Nanobody variants against arsenate reductase ArsC

The target was arsenate reductase ArsC from Candidatus Pelagibacteraceae: MKKVLFLCTGNSARSIISECLLNQIGVGKFRAHSAGSKPTGKVNPFTIKVLKKNNIDYKNVSSKSWNTFSNIKFHTVVTVCNNAVNETCPIYPGSPNKLHWDLEDPAAFNGNDEEKLNEFQRIFDQIHELIKKEFLNT

The starting nanobody, numbered sequentially along its chain: QVQLQESGGGLVQAGGSLRLSCAASGTISSKYSGGWYRQAPGKEREFVATIAYDGNAMYADSVKGRFTISRDNAKNTVYLQMNSLKPEDTAVYYCAVEYPSRRVKTYWGQGTQVTVSS

The two are predicted to dock like this:
Amino acid sequence: MKKVLFLCTGNSARSIISECLLNQIGVGKFRAHSAGSKPTGKVNPFTIKVLKKNNIDYKNVSSKSWNTFSNIKFHTVVTVCNNAVNETCPIYPGSPNKLHWDLEDPAAFNGNDEEKLNEFQRIFDQIHELIKKEFLNT
Amino acid sequence: QVQLQESGGGLVQAGGSLRLSCAASGTISSKYSGGWYRQAPGKEREFVATIAYDGNAMYADSVKGRFTISRDNAKNTVYLQMNSLKPEDTAVYYCAVEYPSRRVKTYWGQGTQVTVSS
């Protein structure tokens, strides 16, 4: 199986959603992980809510440092950051296939719980399409 | 277009120290990642250290505790402080600067030789 890392700064929302999605819909082909260059240490509660809502397994997710993976070779690393707000984009070292997904951070969205969940769903749907396009040849 | 100039290499005895510098020039976008790689004769190029724009760094296990990567964003310069040098550290050291795009863009320096004598 090909190893994939989803990397952002905080590792609390976008990279966690990406990890869980690819592990489920890419089962048998890919093993996904996620990390942060400056992890928050806590998965956003709405990350869990949106994964549960969409019947995506989220077992053992955590916000963790990219240093956890210093001895692992990845086939592909996807850096997730939002260019519109000039977000810091950590880039994983080495020779993997290196991609960038320009995604808004749903954790930065201001709203009530329903509005937050809708924003997380919007980003979830974007990630789903990107995974299909980049990993599932669809 | 980005151009990278390494400096600070040379010959040093085991246990000694060197500081490498990598000055970036040309069209510099903000938020680049900086890095150092090395290649010994007959070996594949290997990762040494990387530093994100905000200063968060990652190191190869072989250099942890001995090498420190740093950056001066005002000067567009990335540094590698190499302490407690060993003969196994002998290599050409390459600076890399990387930018997010649809596929990550990587720019490489020409390399600087580091030789550690026993």

All structures and all gains or losses in binding were computational predictions, and none was checked by experiment.

1. The first variant was E98W+R103W, both in CDR3. The binder's Glu98 had formed a salt bridge with target Lys98 and rested against Ile91, while Arg103 only grazed that lysine. Predicted affinity fell sharply, and no reliable pose emerged. Tryptophan cannot replace the charge pair, though either bulky ring might have contributed. The starting design remained the baseline.

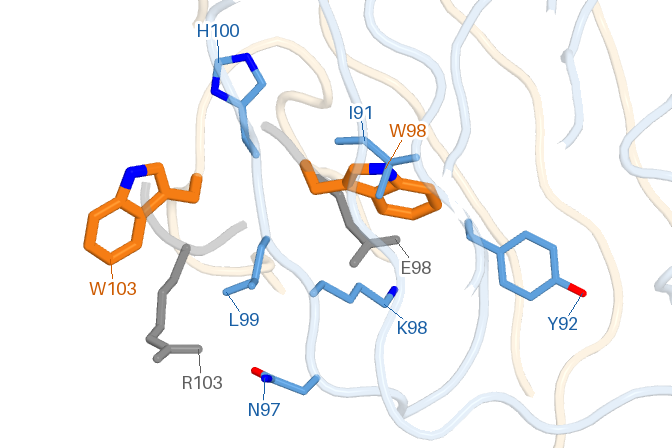
E98W+R103W overlaid on the earlier pose near target Ile91 and Lys98, with old side chains gray, new ones orange and target residues blue. Each close-up shows one of several predicted models, with close polar atoms joined by dashes; the text follows the consensus of the predictions, so the two can differ.

2. In A52L+V104I, CDR2's Ala52 had touched target Pro90, and CDR3's Val104 had contacted Ile91 and Lys98, sharing a backbone hydrogen bond with the latter. Predicted affinity rose, making this the baseline. Leu52 additionally reached target Trp66 and Thr88, Ile104 reached Leu99 and His100, and the binder's Asp54 gained a salt bridge to Lys38. The larger nonpolar side chains probably filled spare room, although their contributions were not separated here.

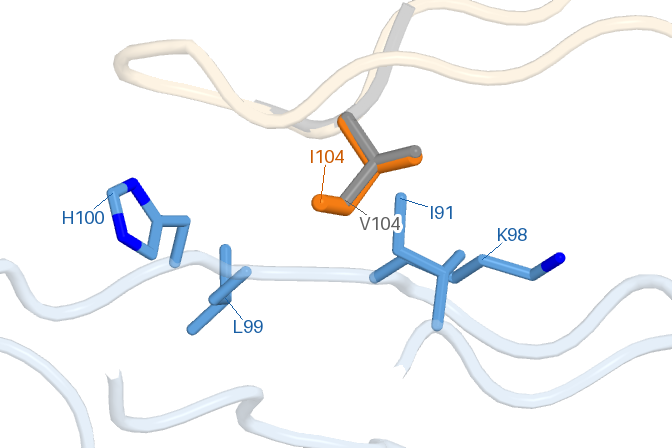
V104I beside target Ile91, Lys98, Leu99 and His100.

3. P100Y+I104T changed CDR3, where Pro100 had lain against target Cys89, Ile91 and His100, and Ile104 against Ile91 and Lys98 through His100. The calculation disfavored the pair. Tyr100 kept only target His100, Thr104 kept only side-chain contact with Lys98, and the Asp54 salt bridge disappeared. Both substitutions let go of target Ile91, suggesting that lost nonpolar packing mattered.

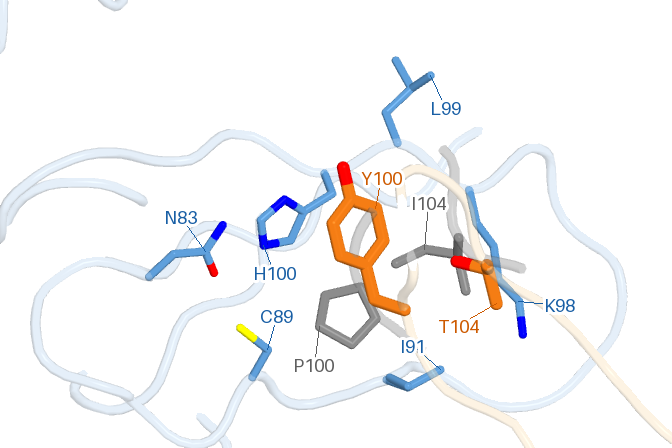
P100Y+I104T near target Cys89, Ile91, Lys98 and His100.

4. L52P+P100N replaced the leucine touching target Trp66, Thr88 and Pro90, and the proline touching Cys89, Ile91 and His100. The result was expected to be a much weaker binder. Pro52 retained only Trp66, Asn100 lost target His100, and the binder's Glu98 lost its salt bridge. Moving proline's backbone constraint between loops may have disturbed both.

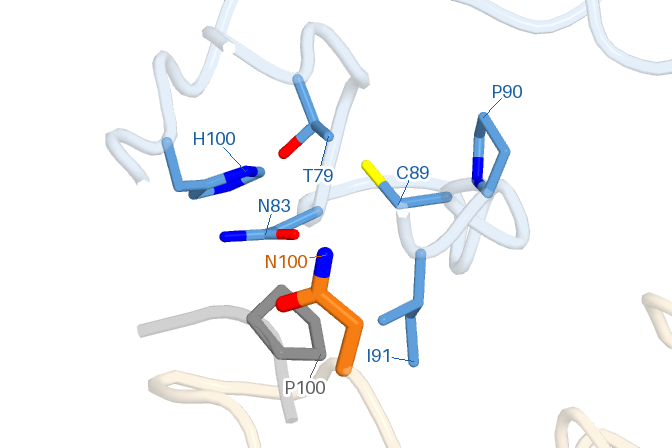
P100N near target Cys89, Ile91 and His100.

5. Next came L52Q+S101G. Leu52 had sat against target Trp66, Thr88 and Pro90, whereas CDR3's Ser101 had hardly met His100. Predicted affinity decreased steeply. Gln52 hydrogen-bonded to the target's Ile91 backbone but left Thr88, and the binder's Ile104 lost its backbone bond to Lys98. A polar amide on a nonpolar patch, or a loop loosened by glycine, could have been responsible.

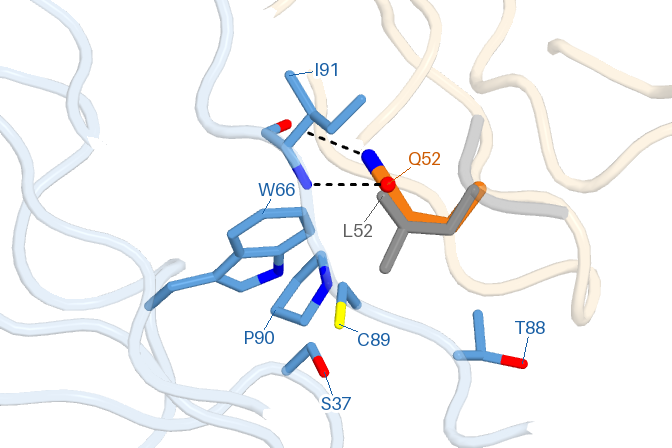
L52Q among target Trp66, Thr88, Pro90 and Ile91.

6. L52H changed only the leucine lying against target Trp66, Thr88 and Pro90. It was computed to be strongly unfavorable, with no dependable docking arrangement. A flat, polar imidazole probably suited this patch poorly compared with a flexible hydrocarbon.

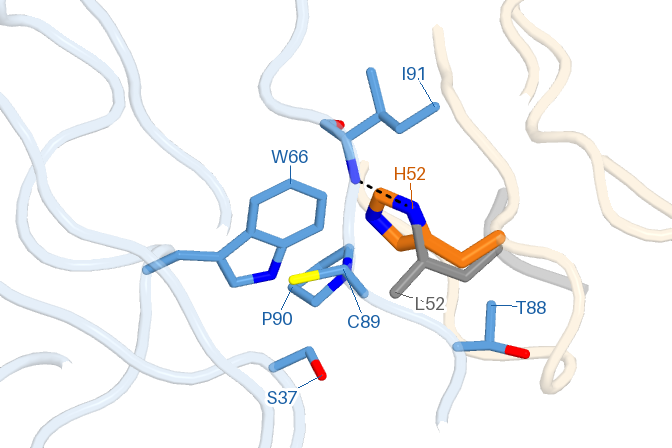
L52H near target Trp66, Thr88 and Pro90.

7. Y53L+D54S altered neighbors in CDR2. Tyr53 had just brushed target Thr88, while Asp54 had leaned on it and paired with Lys38. Predicted affinity fell a long way. Both replacements kept their contact with Thr88, but the salt bridge was gone, as was the backbone bond from the binder's Ile104. Losing the charge was a plausible cause, though losing the tyrosine may also have mattered.

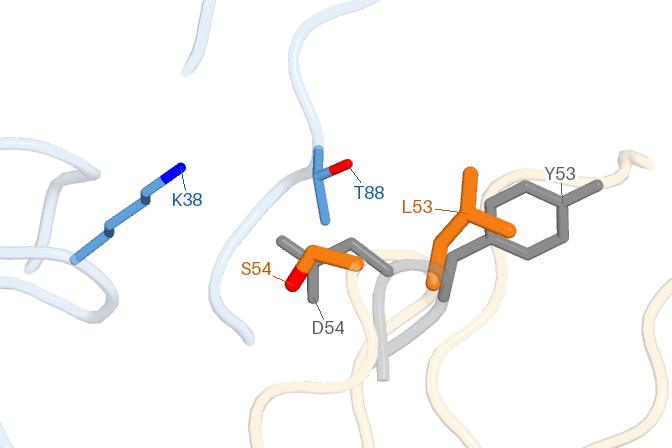
Y53L+D54S beside target Lys38 and Thr88.

8. Y53M+Y99N replaced tyrosines in CDR2 and CDR3 that had only skimmed target Thr88 and Ile91, respectively. The calculation heavily disfavored this variant. The replacements remained equally peripheral, and the binder's Pro100 lost contact with target His100. The contacts did little to explain so large an effect; the rings may have supported the loops' own shapes.

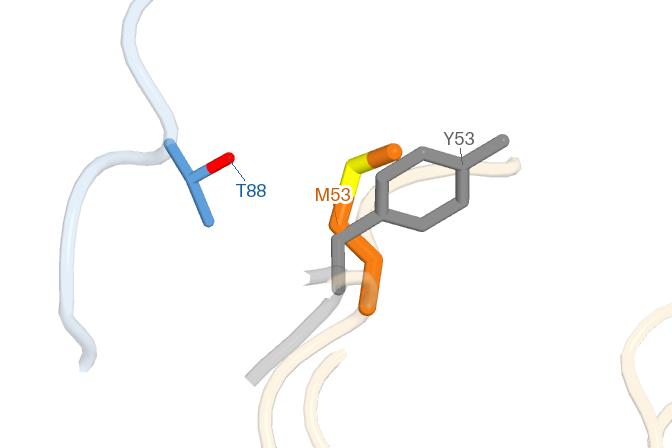
Y53M beside target Thr88.

9. L52I exchanged the leucine on target Trp66, Thr88 and Pro90 for its isomer. Predicted affinity decreased greatly, and the complex could not be modelled with confidence. Hydrophobicity alone was evidently insufficient. Isoleucine branches closer to the backbone, which may have crowded the loop or misdirected the side chain.

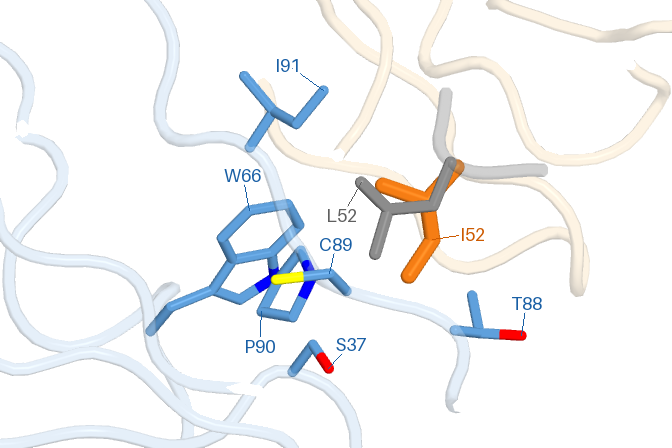
L52I near target Trp66, Thr88 and Pro90.

10. In S33A+I104V, CDR1's Ser33 had contacted target Ile91, and Ile104 had spanned Ile91, Lys98, Leu99 and His100. This was expected to be a weaker binder. Ala33 still touched Ile91, and Val104 kept Ile91 and its backbone bond to Lys98 but no longer reached Leu99 or His100. The shorter valine seemed the likelier cause.

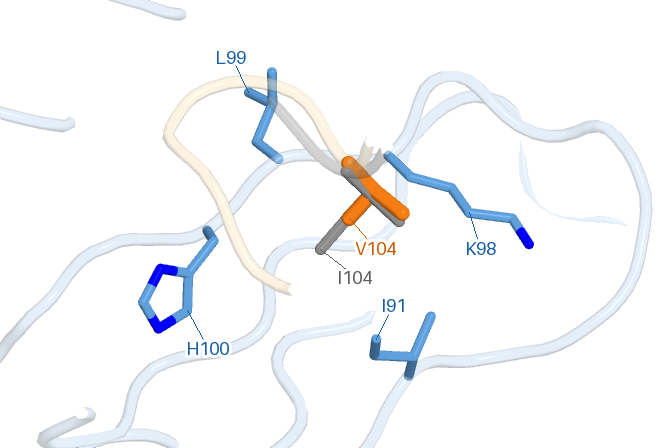
I104V beside target Ile91, Lys98, Leu99 and His100.

11. L52F+N56D changed the leucine against target Trp66, Thr88 and Pro90, along with CDR2's Asn56, which had hydrogen-bonded to the Ser37 backbone. The combination was computed to be highly unfavorable and gave no trustworthy pose. Phenylalanine may have been too bulky, or aspartate's charge ill suited to the backbone contact.

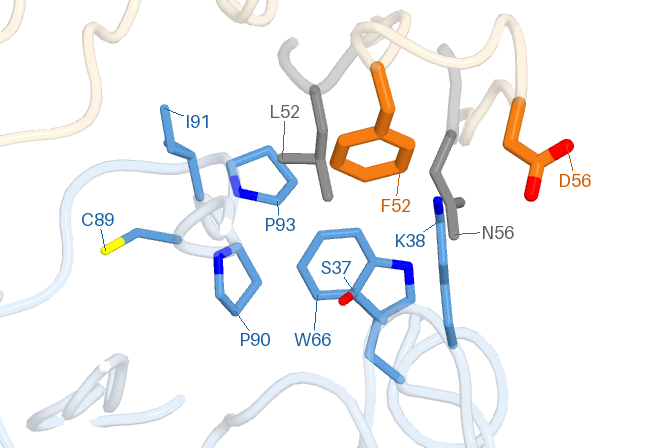
L52F+N56D near target Ser37, Lys38, Trp66 and Pro90.

12. M58A shortened a CDR2 methionine that had reached target Trp66, Ser70, Tyr92 and Pro93. Predicted affinity fell drastically, and the binder's placement became uncertain. Methionine's long, pliable side chain had probably filled a space among these aromatic and proline rings that a methyl group left empty.

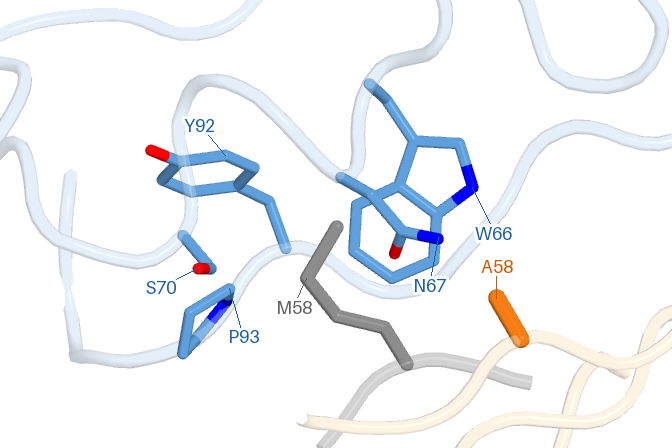
M58A near target Trp66, Ser70, Tyr92 and Pro93.

13. M58A+R103Q combined removal of those methionine contacts with replacement of Arg103, which in the baseline hydrogen-bonded to target Asn97 and touched Leu99. The calculation strongly disfavored it, again without a credible pose. Since M58A alone had done the same, little could be learned about the glutamine, except that it offered no rescue.

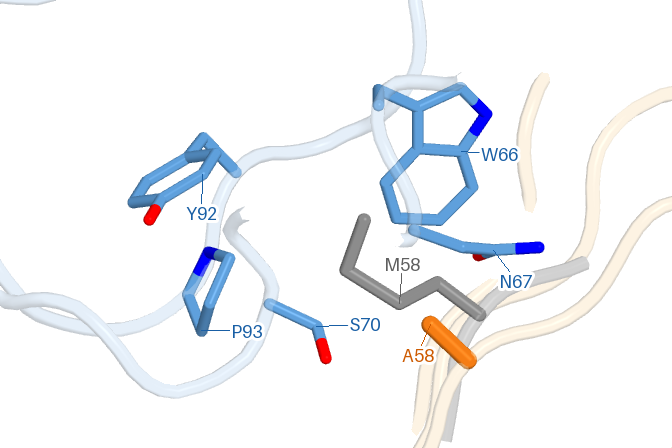
M58A amid target Trp66, Asn67, Ser70, Tyr92 and Pro93.

14. S33A, on its own, removed the hydroxyl from the serine beside target Ile91. Predicted affinity increased, and the variant became the baseline. Ala33 made the same contact, so the contacts did not explain the gain, but a methyl group plausibly suited the nonpolar isoleucine better. This also pointed to I104V as the liability in variant 10.

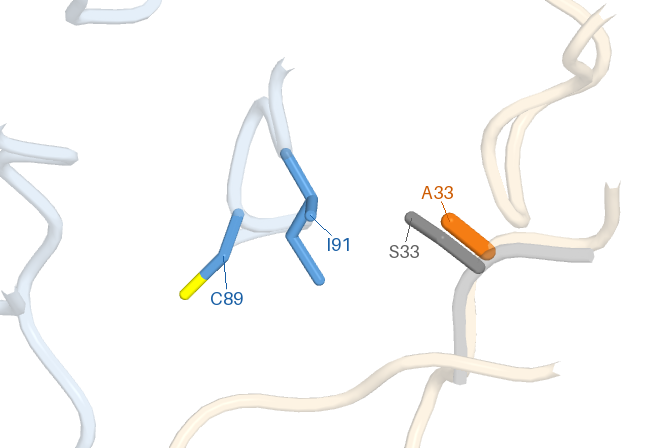
S33A beside target Cys89 and Ile91.

15. In L52D+E98V, Leu52 had been touching target Trp66 and Pro90, and the binder's Glu98 had contacted Ile91 and paired with target Lys98. A far weaker binder was expected, and no convincing complex was obtained. The variant put a charge on a nonpolar patch and removed one from a salt bridge, and either could have been costly.

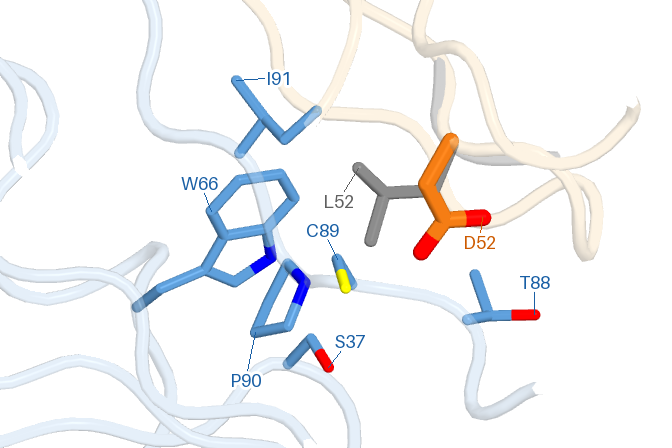
L52D overlaid on the earlier pose near target Trp66, Thr88 and Pro90.

16. E98D shortened the binder's acidic partner for target Lys98, which also rested on Ile91. Predicted affinity fell. Asp98 preserved both interactions, but the binder's Pro100 lost target His100, and its Arg102 came near the like-charged target Lys133. Maintaining the salt bridge with a shorter side chain may have pulled CDR3 out of position.

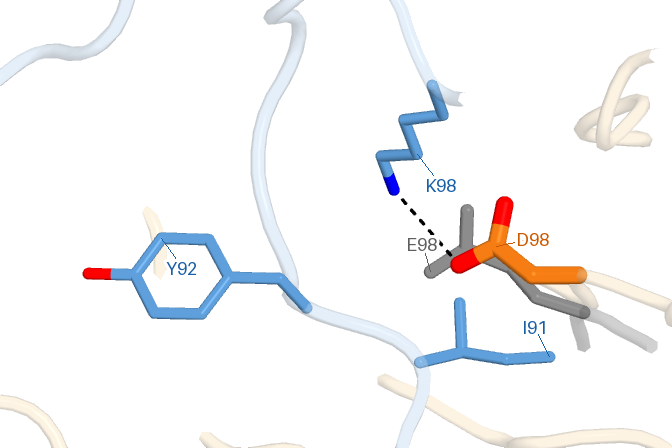
E98D beside target Ile91, Tyr92 and Lys98.

17. D54T replaced the aspartate that had paired with target Lys38 and touched Thr88. The substitution was computed to be very unfavorable, leaving the pose unresolved. Together with the serine in variant 7, it suggested that a hydroxyl could not stand in for the negative charge.

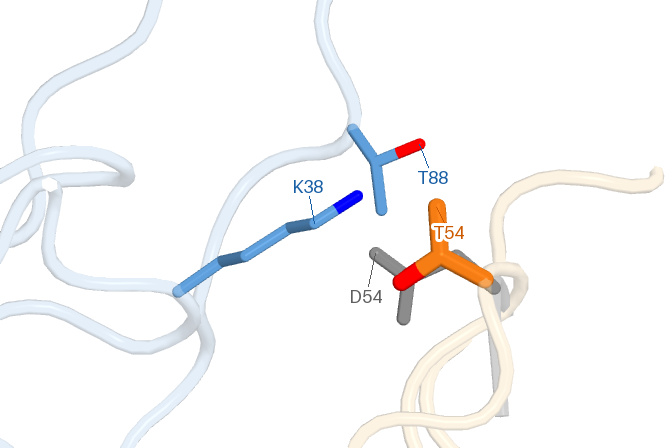
D54T near target Lys38 and Thr88.

18. In N56T+P100I, Asn56 had hydrogen-bonded to target Trp66 and the Ser37 backbone, and Pro100 had contacted Cys89 and His100. The calculation favored the pair, and it was kept. Thr56 traded those hydrogen bonds for packing against target Ser37 and Lys38, while Ile100 added Asn83. In CDR1, Lys31 gained hydrogen bonds to the backbone of target Asn83 and Val85. A closer fit probably helped, but neither substitution was tested alone.

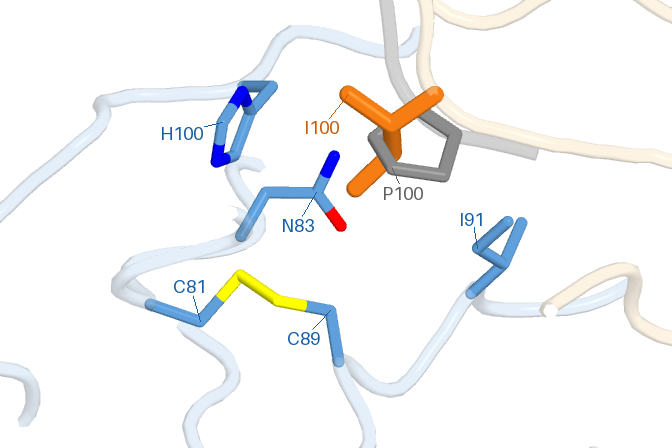
P100I near target Asn83, Cys89, Ile91 and His100.

The best design overall carried S33A+A52L+N56T+P100I+V104I. It had a confidently modelled interface and was expected to be a much stronger binder than the starting nanobody.

Its sequence: QVQLQESGGGLVQAGGSLRLSCAASGTISSKYAGGWYRQAPGKEREFVATILYDGTAMYADSVKGRFTISRDNAKNTVYLQMNSLKPEDTAVYYCAVEYISRRIKTYWGQGTQVTVSS

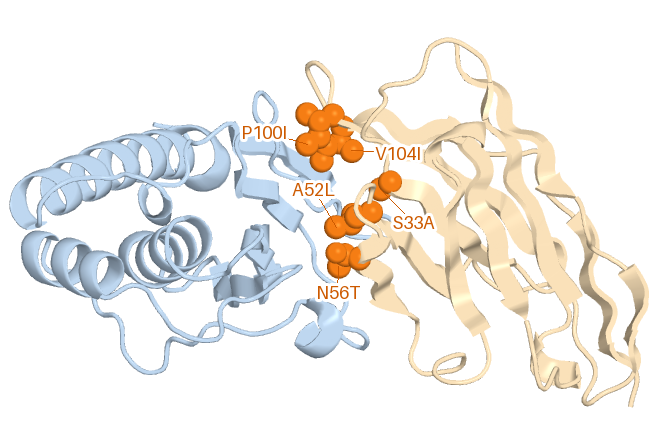
The final complex, with the target pale blue, the binder pale orange and side chains that differ from the start as orange spheres.

What the predictions favored against this target was well-fitted nonpolar packing around its Cys89 to Pro93 loop and Trp66, flanked by salt bridges. On the binder, that meant alanine at 33 against Ile91, leucine at 52 against Trp66 and Pro90, methionine at 58 against Trp66, Tyr92 and Pro93, and isoleucine at 104 reaching from Ile91 to His100. Aspartate at 54 paired with target Lys38, and glutamate at 98 with target Lys98. Threonine at 56 and isoleucine at 100 were favored together. Framework residues Tyr37, Phe47 and Asp61 also met the target, at Gly94, Pro93 and Ser70 respectively, but were never varied.

The predictions argued against shortening the side chains at binder positions 58, 98 or 104, and against removing either acidic charge. Position 52 appeared especially selective, since every variant that replaced its leucine was disfavored, even the one with isoleucine. Variants lacking Tyr53 also fared poorly, although always with a second substitution, so a residue with little target contact could not be assumed safe to change.